# A minibinder for a Micromonosporaceae MazEF toxin

The target is the mRNA-degrading endonuclease toxin of the MazEF toxin-antitoxin module from Micromonosporaceae.

Target sequence: MMTSSPVVQGGIYWVTDTDISLPPNHDRKTHPRRPVVVLTGPDTNSHAGWRFVLVAPISSESTRKTVYCVKLSAGEGNVASKCWVRVPAVQPLMKDQLTDMIGILPAQRLEEIQARLWQYLGLVDLDEPTQ

Starting minibinder: DEREVRRLMIRAYALPLLQFQVAYFKEMKGSDKDKGLIERIMEIVEALLKEVGDSDSEDSKFFRRKLQKLKKILKKLLAQ

Predicted starting complex, target first:
């Protein structure tokens, strides 16, 4: 019996690039597809009656990063090359907009993304230098 | 219908971010400094519960259930 796997927290998935808002929308280079990382937890991800996940898009473009972006090296979560998780661009997507899984981030990297989201939302006032 | 789409998108943002905020406070053990912020989050959860009311759609039932769970956690944090 074949079943589709539920969406995995920290999973990196392909989506159609035009389904993602990634400012500045006017000036960015669009691709046929773009990786995103799923931030929502298993209960939300697996529930058939809830259509949404929260994602952060991933971009190889270094000139648009902010201090809240998390850099991934090639091989992390099976990404092909150096790239950045753009935490300020977190947004909901429909679960059915996610297509093939690329990989799954290690827990430590997911925790970094979560910490950057806490900082971005103003929940954490860290007294450390930002880059 | 644009009004319904807007309502669903607000919920799609709100639920995971509220869950993320409440998880932070649960993990970090509340302090007196945190009580004001926890109370404000409780007000937001209660406002969302009022807005969803007794709506019968599957997404509304899920949303209500999760908000009620968050409310219980917030009450415990405020009572400690």
């Amino acid at each position: 019996m074949m079943t589709s796997s539920p969406v995995v927290q920290g999973g990196i998935y392909w989506v159609t690039d035009t389904d993602i808002s990634l400012p500045p929308n006017h000036d960015r280079k669009t691709h046929p597809r773009r990786p995103v990382v799923v931030l929502t937890g298993p209960d939300t991800n697996s529930h058939a009656g809830w259509r949404f996940v929260l994602v952060a898009p991933i971009s190889s473009e270094s000139t648009r990063k902010t201090v809240y972006c998390v850099k991934l090296s090639a091989g992390e979560g099976n990404v092909a090359s150096k790239c950045w998780v753009r935490v300020p661009a977190v947004q909901p997507l429909m679960k059915d907009q996610l297509t093939d899984m690329i990989g799954i981030l290690p827990a430590q990297r997911l925790e970094e993304i979560q910490a950057r989201l806490w900082q971005y939302l103003g929940l954490v006032d860290l007294d450390e230098p930002t880059q | 219908d644009e009004r319904e789409v807007r309502r669903l998108m607000i919920r799609a943002y709100a639920l995971p971010l509220l869950q993320f905020q409440v998880a932070y406070f649960k993990e970090m053990k509340g302090s007196d400094k945190d009580k004001g912020l926890i109370e404000r989050i409780m007000e937001i959860v209660e406002a969302l519960l009022k807005e969803v009311g007794d709506s019968d759609s599957e997404d509304s039932k899920f949303f209500r259930r999760k908000l009620q769970k968050l409310k219980k956690i917030l009450k415990k944090l405020l009572a400690q």

All structures here, and all verdicts on whether a swap strengthens, weakens or preserves binding, are computed rather than measured.

## Around target W118 and the G122 loop

Round 1. Where F20A is made in the binder's first helix, predicted affinity slips. Neither the start nor the variant can be placed reliably on the target, so no particular contact explains the cost of removing the ring. The starting design remains the current lead.

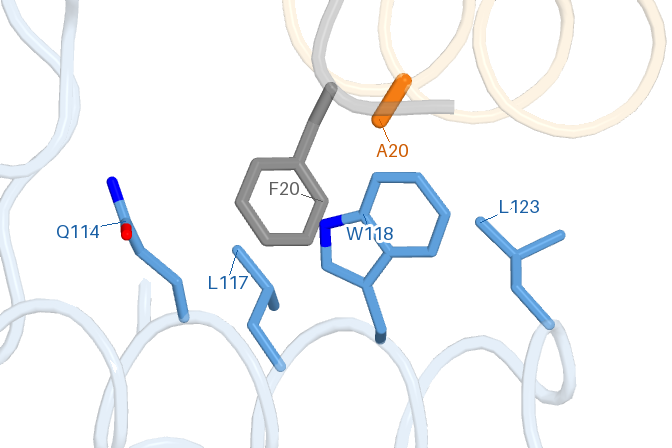
Binder swap F20A is shown near target Q114, L117, W118 and L123, with the old side chain gray, the new one orange and target residues blue. Here and below, any dashes link polar atoms that lie close in one sampled model; the text goes by what most predictions agree on, which may be fewer bonds.

Round 2. The mutant is L37K, in helix 2, and modelled binding is enhanced. The binder now takes up a well-defined position, with its new lysine hydrogen bonding to the backbone of target G122. Leucine's side chain cannot donate that bond, so the lysine plausibly helps fix the binder against this loop. L37K is carried forward.

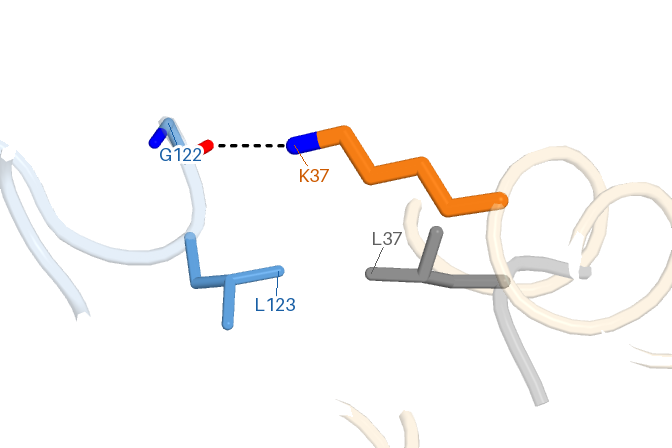
Binder swap L37K is shown beside target G122 and L123.

Round 3. The L8Y/F20L/Y24F variant is predicted to fall far short of the current lead, and its placement becomes uncertain. In the lead, binder L8 rests on target F52, while binder F20 nestles among target L39, L54, Q114 and L117. Binder Y24 lies against target W118, L123 and V124 and hydrogen bonds to the L123 backbone. Phenylalanine lacks the hydroxyl for that bond, and leucine probably fills the F20 site less well, but any of the swaps could be responsible.

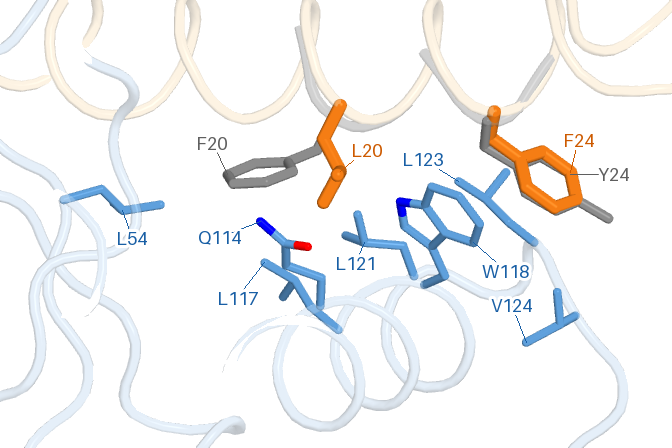
Binder swaps F20L and Y24F are shown among target L54, Q114, L117, W118, L121, L123 and V124.

Round 4. With R11Y/F20A, computed affinity drops, and no dependable binding mode emerges. Binder R11 only grazes target W50 in the lead, whereas binder F20 occupies a leucine-rich site and has a backbone hydrogen bond with target W118. Alanine would leave that site largely empty, a likely cost, though its effect cannot be separated from the tyrosine's.

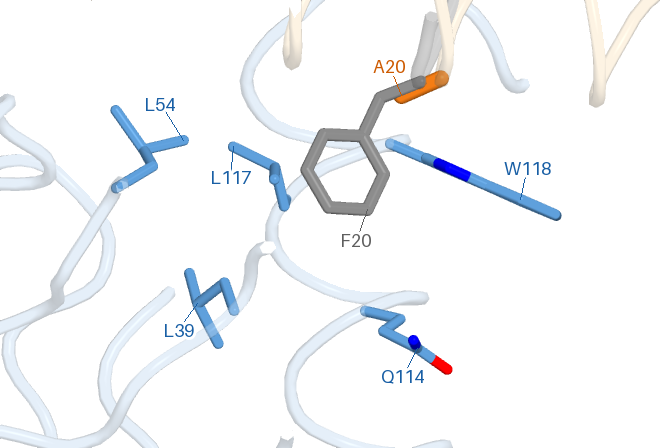
Binder swap F20A is shown with target L39, L54, Q114, L117 and W118.

## The target's W50 loop and W118 helix

Round 5. For mutant L8N/R65M, predicted binding is diminished. Binder N8 still meets target F52, though a polar amide is probably a poorer partner for the ring than leucine. In helix 3, methionine gives up the hydrogen bond from binder R65 to target H47. Contacts also shift farther away: binder F20 loses target L39 and trades its hydrogen bond with target W118 for packing, binder F25 leaves target L123, and binder L17 gains target L121. Neither swap is kept.

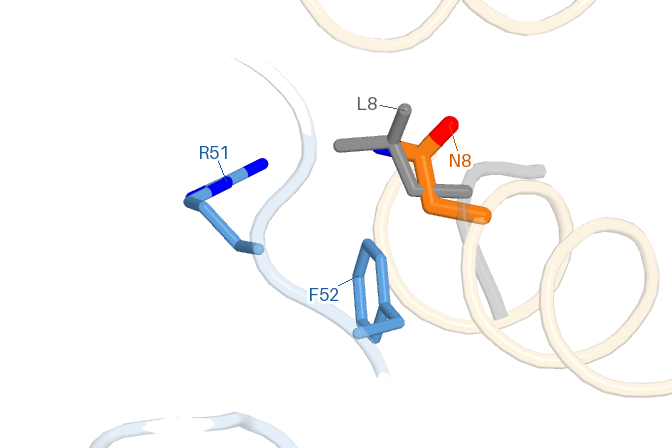
Binder swap L8N is shown next to target R51 and F52.

Round 6. The R11M/F20L variant's modelled binding badly underperforms the current lead, and the complex is no longer well defined. Binder R11 has only its glancing contact with target W50 to lose, while binder F20 has a whole hydrophobic site. Leucine keeps the hydrophobicity but not the broad, flat ring, which may be what that site needs. The methionine could also contribute.

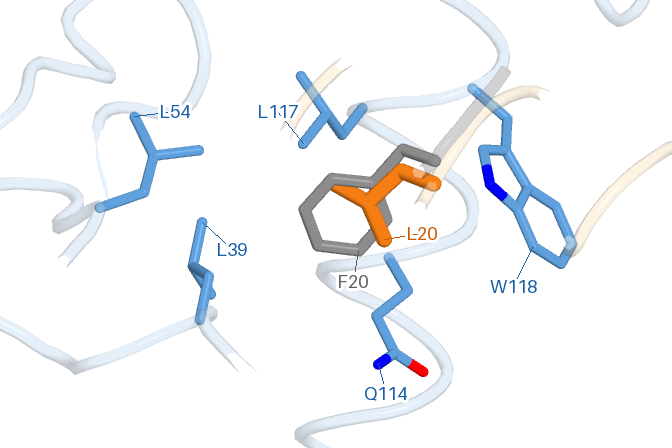
Binder swap F20L is shown among target L39, L54, Q114, L117 and W118.

Round 7. Where D59E is made in helix 3, expected affinity is about the same. Either acid lies against target W50 and forms a salt bridge with target R51, so the extra methylene seems to add little here. Binder L8 also loses touch with target F52. The current lead keeps its aspartate.

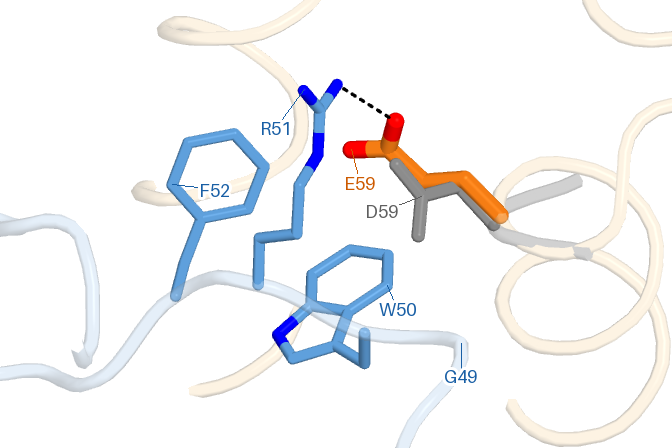
Binder swap D59E is shown beside target G49, W50, R51 and F52.

Round 8. The mutant is Q19R/F62M, and computed binding is sharply diminished, with no trustworthy placement. In the lead, binder Q19 just brushes target T44, but binder F62 sits against target T44, H47 and W50. A flexible methionine may be a poor substitute for a rigid ring among those aromatics, although the larger, charged arginine could be disruptive too.

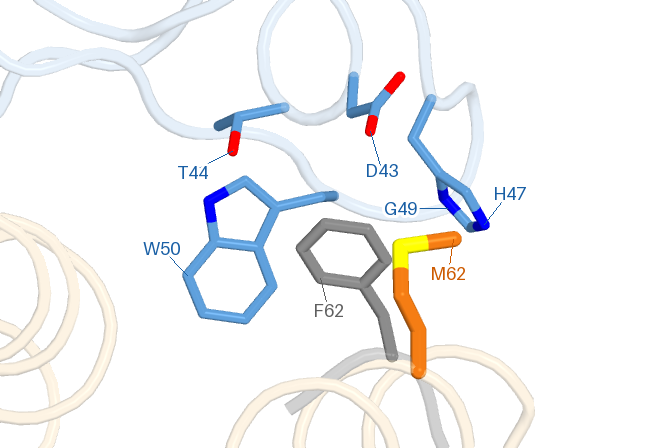
Binder swap F62M, laid onto the earlier design's pose, is shown with target D43, T44, H47 and W50.

Round 9. The Q21K/A23K variant is predicted to outperform the current lead. Binder K21 retains the glutamine's contact with target L123 and adds target L121. Binder K23 reaches target W118, where alanine had no lasting contact, and binder L17 picks up target L121. The lysines appear to work through their long aliphatic stems, which can cover hydrophobic surface while leaving the charge in water. Both are carried forward, their separate shares unknown.

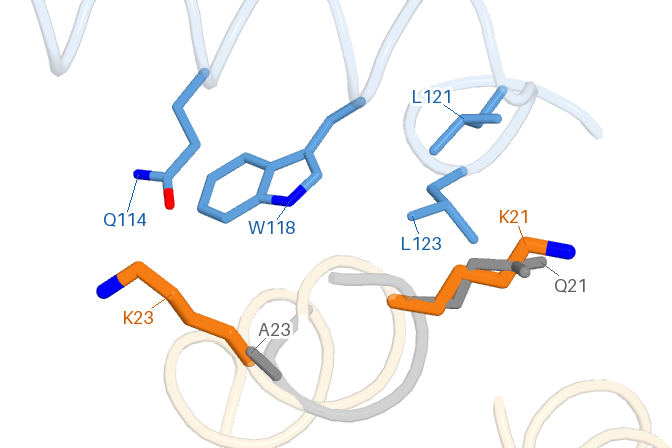
Binder swaps Q21K and A23K are shown with target Q114, W118, L121 and L123.

Round 10. With K23T/F62Q, predicted affinity falls steeply, and the binder cannot be positioned with confidence. Threonine is probably too short to reach target W118 as binder K23 does, and it is less comfortable in a helix. Glutamine puts a polar group where binder F62 met target T44, H47 and W50. Losing that ring again accompanies a large drop, but again alongside another swap.

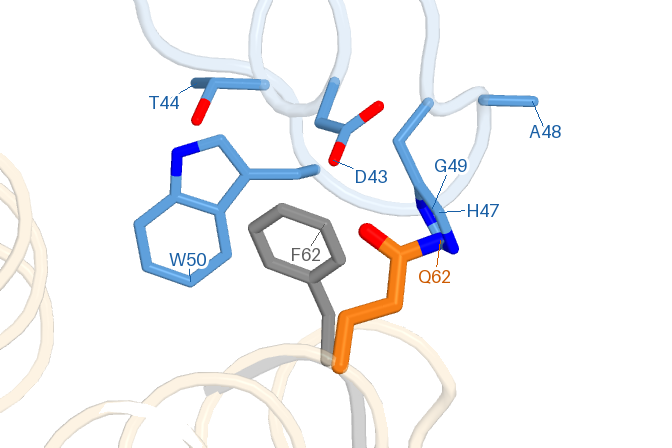
Binder swap F62Q, laid onto the earlier design's pose, is shown near target D43, T44, H47 and W50.

Round 11. For mutant M28K/D59E, modelled binding is enhanced. Neither methionine nor lysine at binder position 28 holds a contact with the target. In the current lead, binder D59 touches target W50 but no longer shows the salt bridge to target R51, and glutamate restores it. That may explain the gain, yet D59E alone was neutral earlier, so an indirect effect of M28K is also possible. Both swaps are kept.

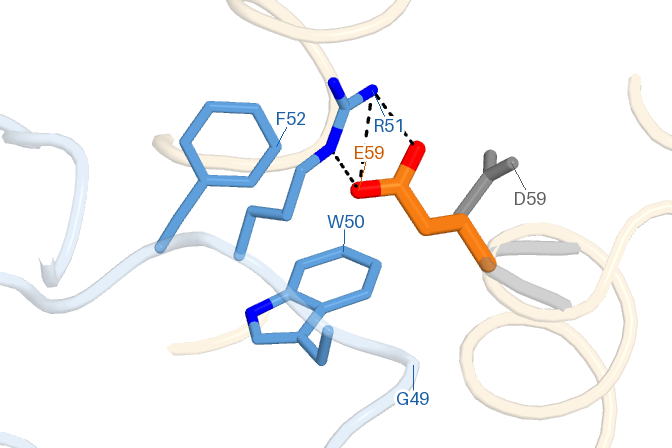
Binder swap D59E is shown against target G49, W50, R51 and F52.

Round 12. The R11Y variant's computed binding falls far below that of the current lead. Where binder R11 skimmed target W50, tyrosine presses against it, and binder E59 adds packing with target R51. These added contacts do not explain the loss. The result does warn against blaming round 4 on F20A alone.

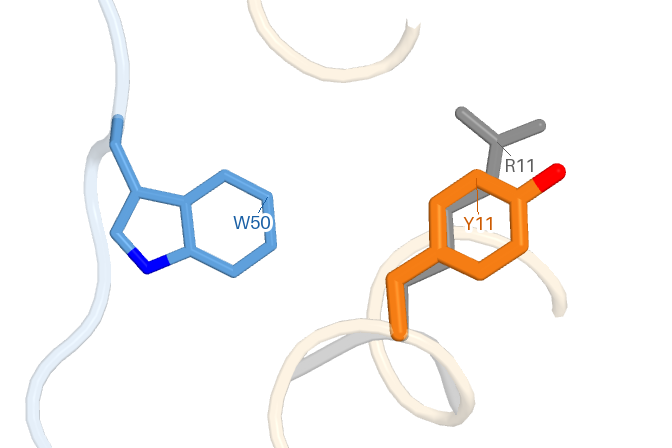
Binder swap R11Y is shown beside target W50.

## Along binder helix 1 and its flanking contacts

Round 13. Where Q19H/K21F is made, expected affinity slips. Histidine loses binder Q19's faint contact with target T44, phenylalanine meets the same target L121 and L123 as binder K21 did, and binder F62 gains target D43. The contacts offer no clear cause, but in this pairing a more hydrophobic residue beside the leucines brings no net benefit.

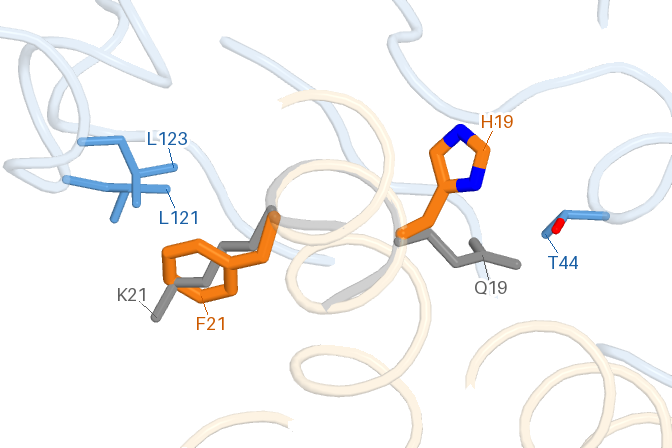
Binder swaps K21F and Q19H are shown with target T44, L121 and L123.

Round 14. The mutant is P16G, and predicted binding is enhanced. Binder P16 leans on target T40 and L54, whereas glycine scarcely reaches L54. Nearby, binder M9 gains target F52 and L93, binder A12 moves from target P92 to W50, and binder L15 lets go of that tryptophan. Proline inside a helix interrupts backbone hydrogen bonding, so removing its ring may let helix 1 settle more favorably. P16G joins the lead.

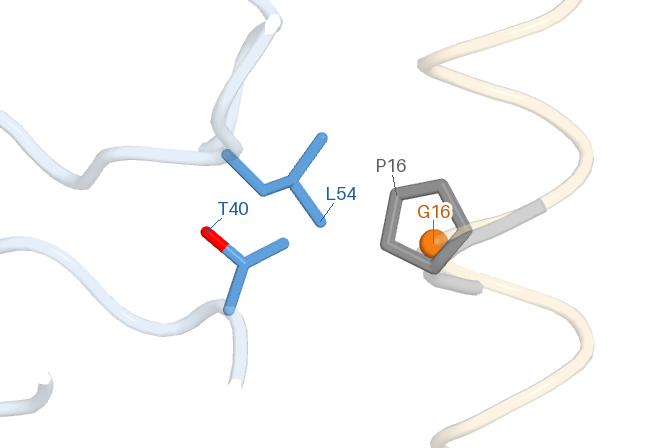
Binder swap P16G is shown near target T40 and L54.

Round 15. The E27W/K37R/E59L variant is predicted to underperform the current lead by a wide margin. Binder W27 lies against target W118, which the glutamate hardly reached. Arginine moves binder position 37's hydrogen bond from the backbone of target G122 to that of L123. Binder L59 keeps target W50 but cannot form the salt bridge with target R51.

Elsewhere, binder L15 and K23 gain contacts, while binder A12, Y13 and F62 lose target W50, Q91 and T44, respectively. The missing charge pair is a reasonable suspect, but no swap is isolated.

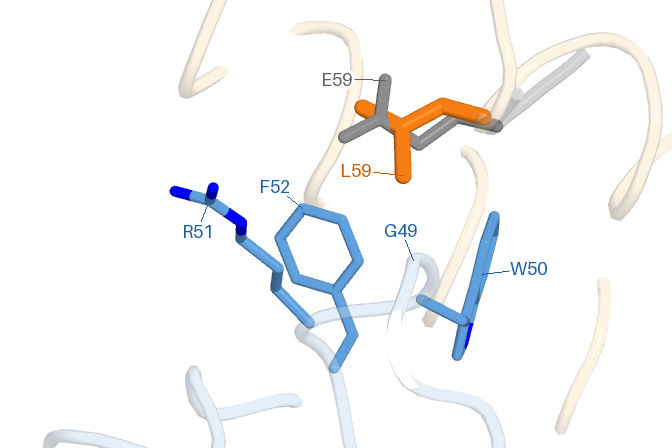
Binder swap E59L is shown with target G49, W50, R51 and F52.

Round 16. With K21Q/Y24I, computed affinity plunges, and the binding mode becomes uncertain. Glutamine replaces the binder lysine that spans target L121 and L123. Isoleucine removes both the ring that covers target W118, L123 and V124 and the hydroxyl available to the L123 backbone. Since an earlier lead held a defined position with binder Q21, losing the tyrosine seems the likelier cause.

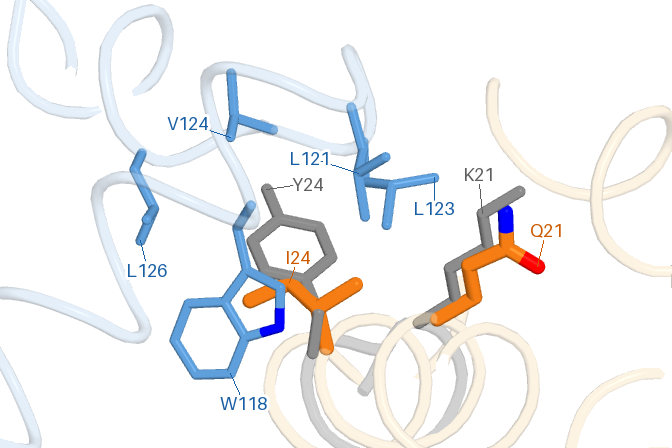
Binder swaps Y24I and K21Q are shown among target W118, L121, L123, V124 and L126.

Round 17. For mutant D1S/V5L/I41A, modelled binding is enhanced. Binder V5 only skirts target R51, F52 and M94, while the longer leucine settles against F52 and M94. Binder positions 1 and 41 have no persistent target contact before or after. Binder E59 also engages target R51 more closely, adding packing and a hydrogen bond to its backbone. Leucine's reach is the most direct explanation, though the other swaps may act through the fold. All three are kept.

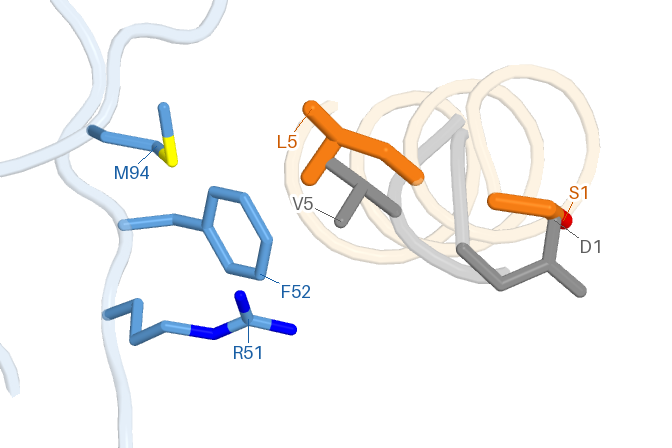
Binder swaps V5L and D1S are shown with target R51, F52 and M94.

## The whole interface

The best design carries D1S/V5L/P16G/Q21K/A23K/M28K/L37K/I41A/D59E. It is predicted to bind far better than the start, with a confidently modelled interface.

Final sequence: SERELRRLMIRAYALGLLQFKVKYFKEKKGSDKDKGKIERAMEIVEALLKEVGDSDSEESKFFRRKLQKLKKILKKLLAQ

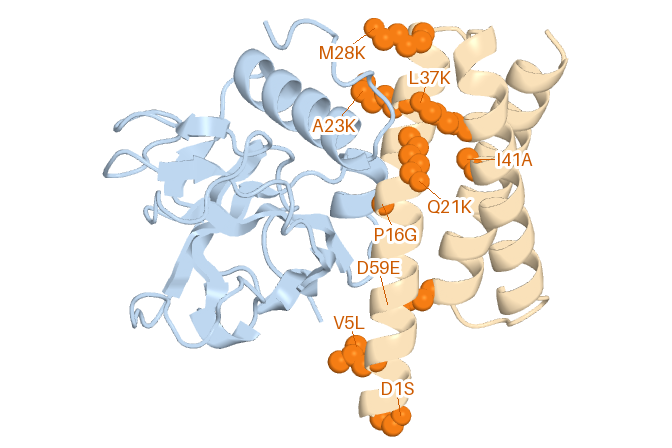
The final complex is shown with the target pale blue, the binder pale orange and side chains that differ from the start as orange spheres.

The predictions favor aromatic anchors on the binder: F20 among target L39, L54 and L117, Y24 across target W118 and the following loop, and F62 against target T44, H47 and W50. Every variant replacing one of them fares worse, although only F20 is ever changed alone. Aliphatic binder residues L5, L8 and M9 extend the interface over target F52, and binder Y13 covers target V90 through P92.

Around that core, the models favor long side chains with suitable polar ends. Binder K37 donates a hydrogen bond to the backbone of target G122, and binder K21 and K23 lie along target L121, L123 and W118. An acid at binder position 59 pairs with target R51, while binder K33 and K66, never varied, pair with target D125 and D43.

The predictions argue against trimming the aromatic anchors, against tyrosine at binder position 11 and, less certainly, against removing the charge at 59. At binder position 16 they prefer glycine to proline, even though glycine itself touches less of the target.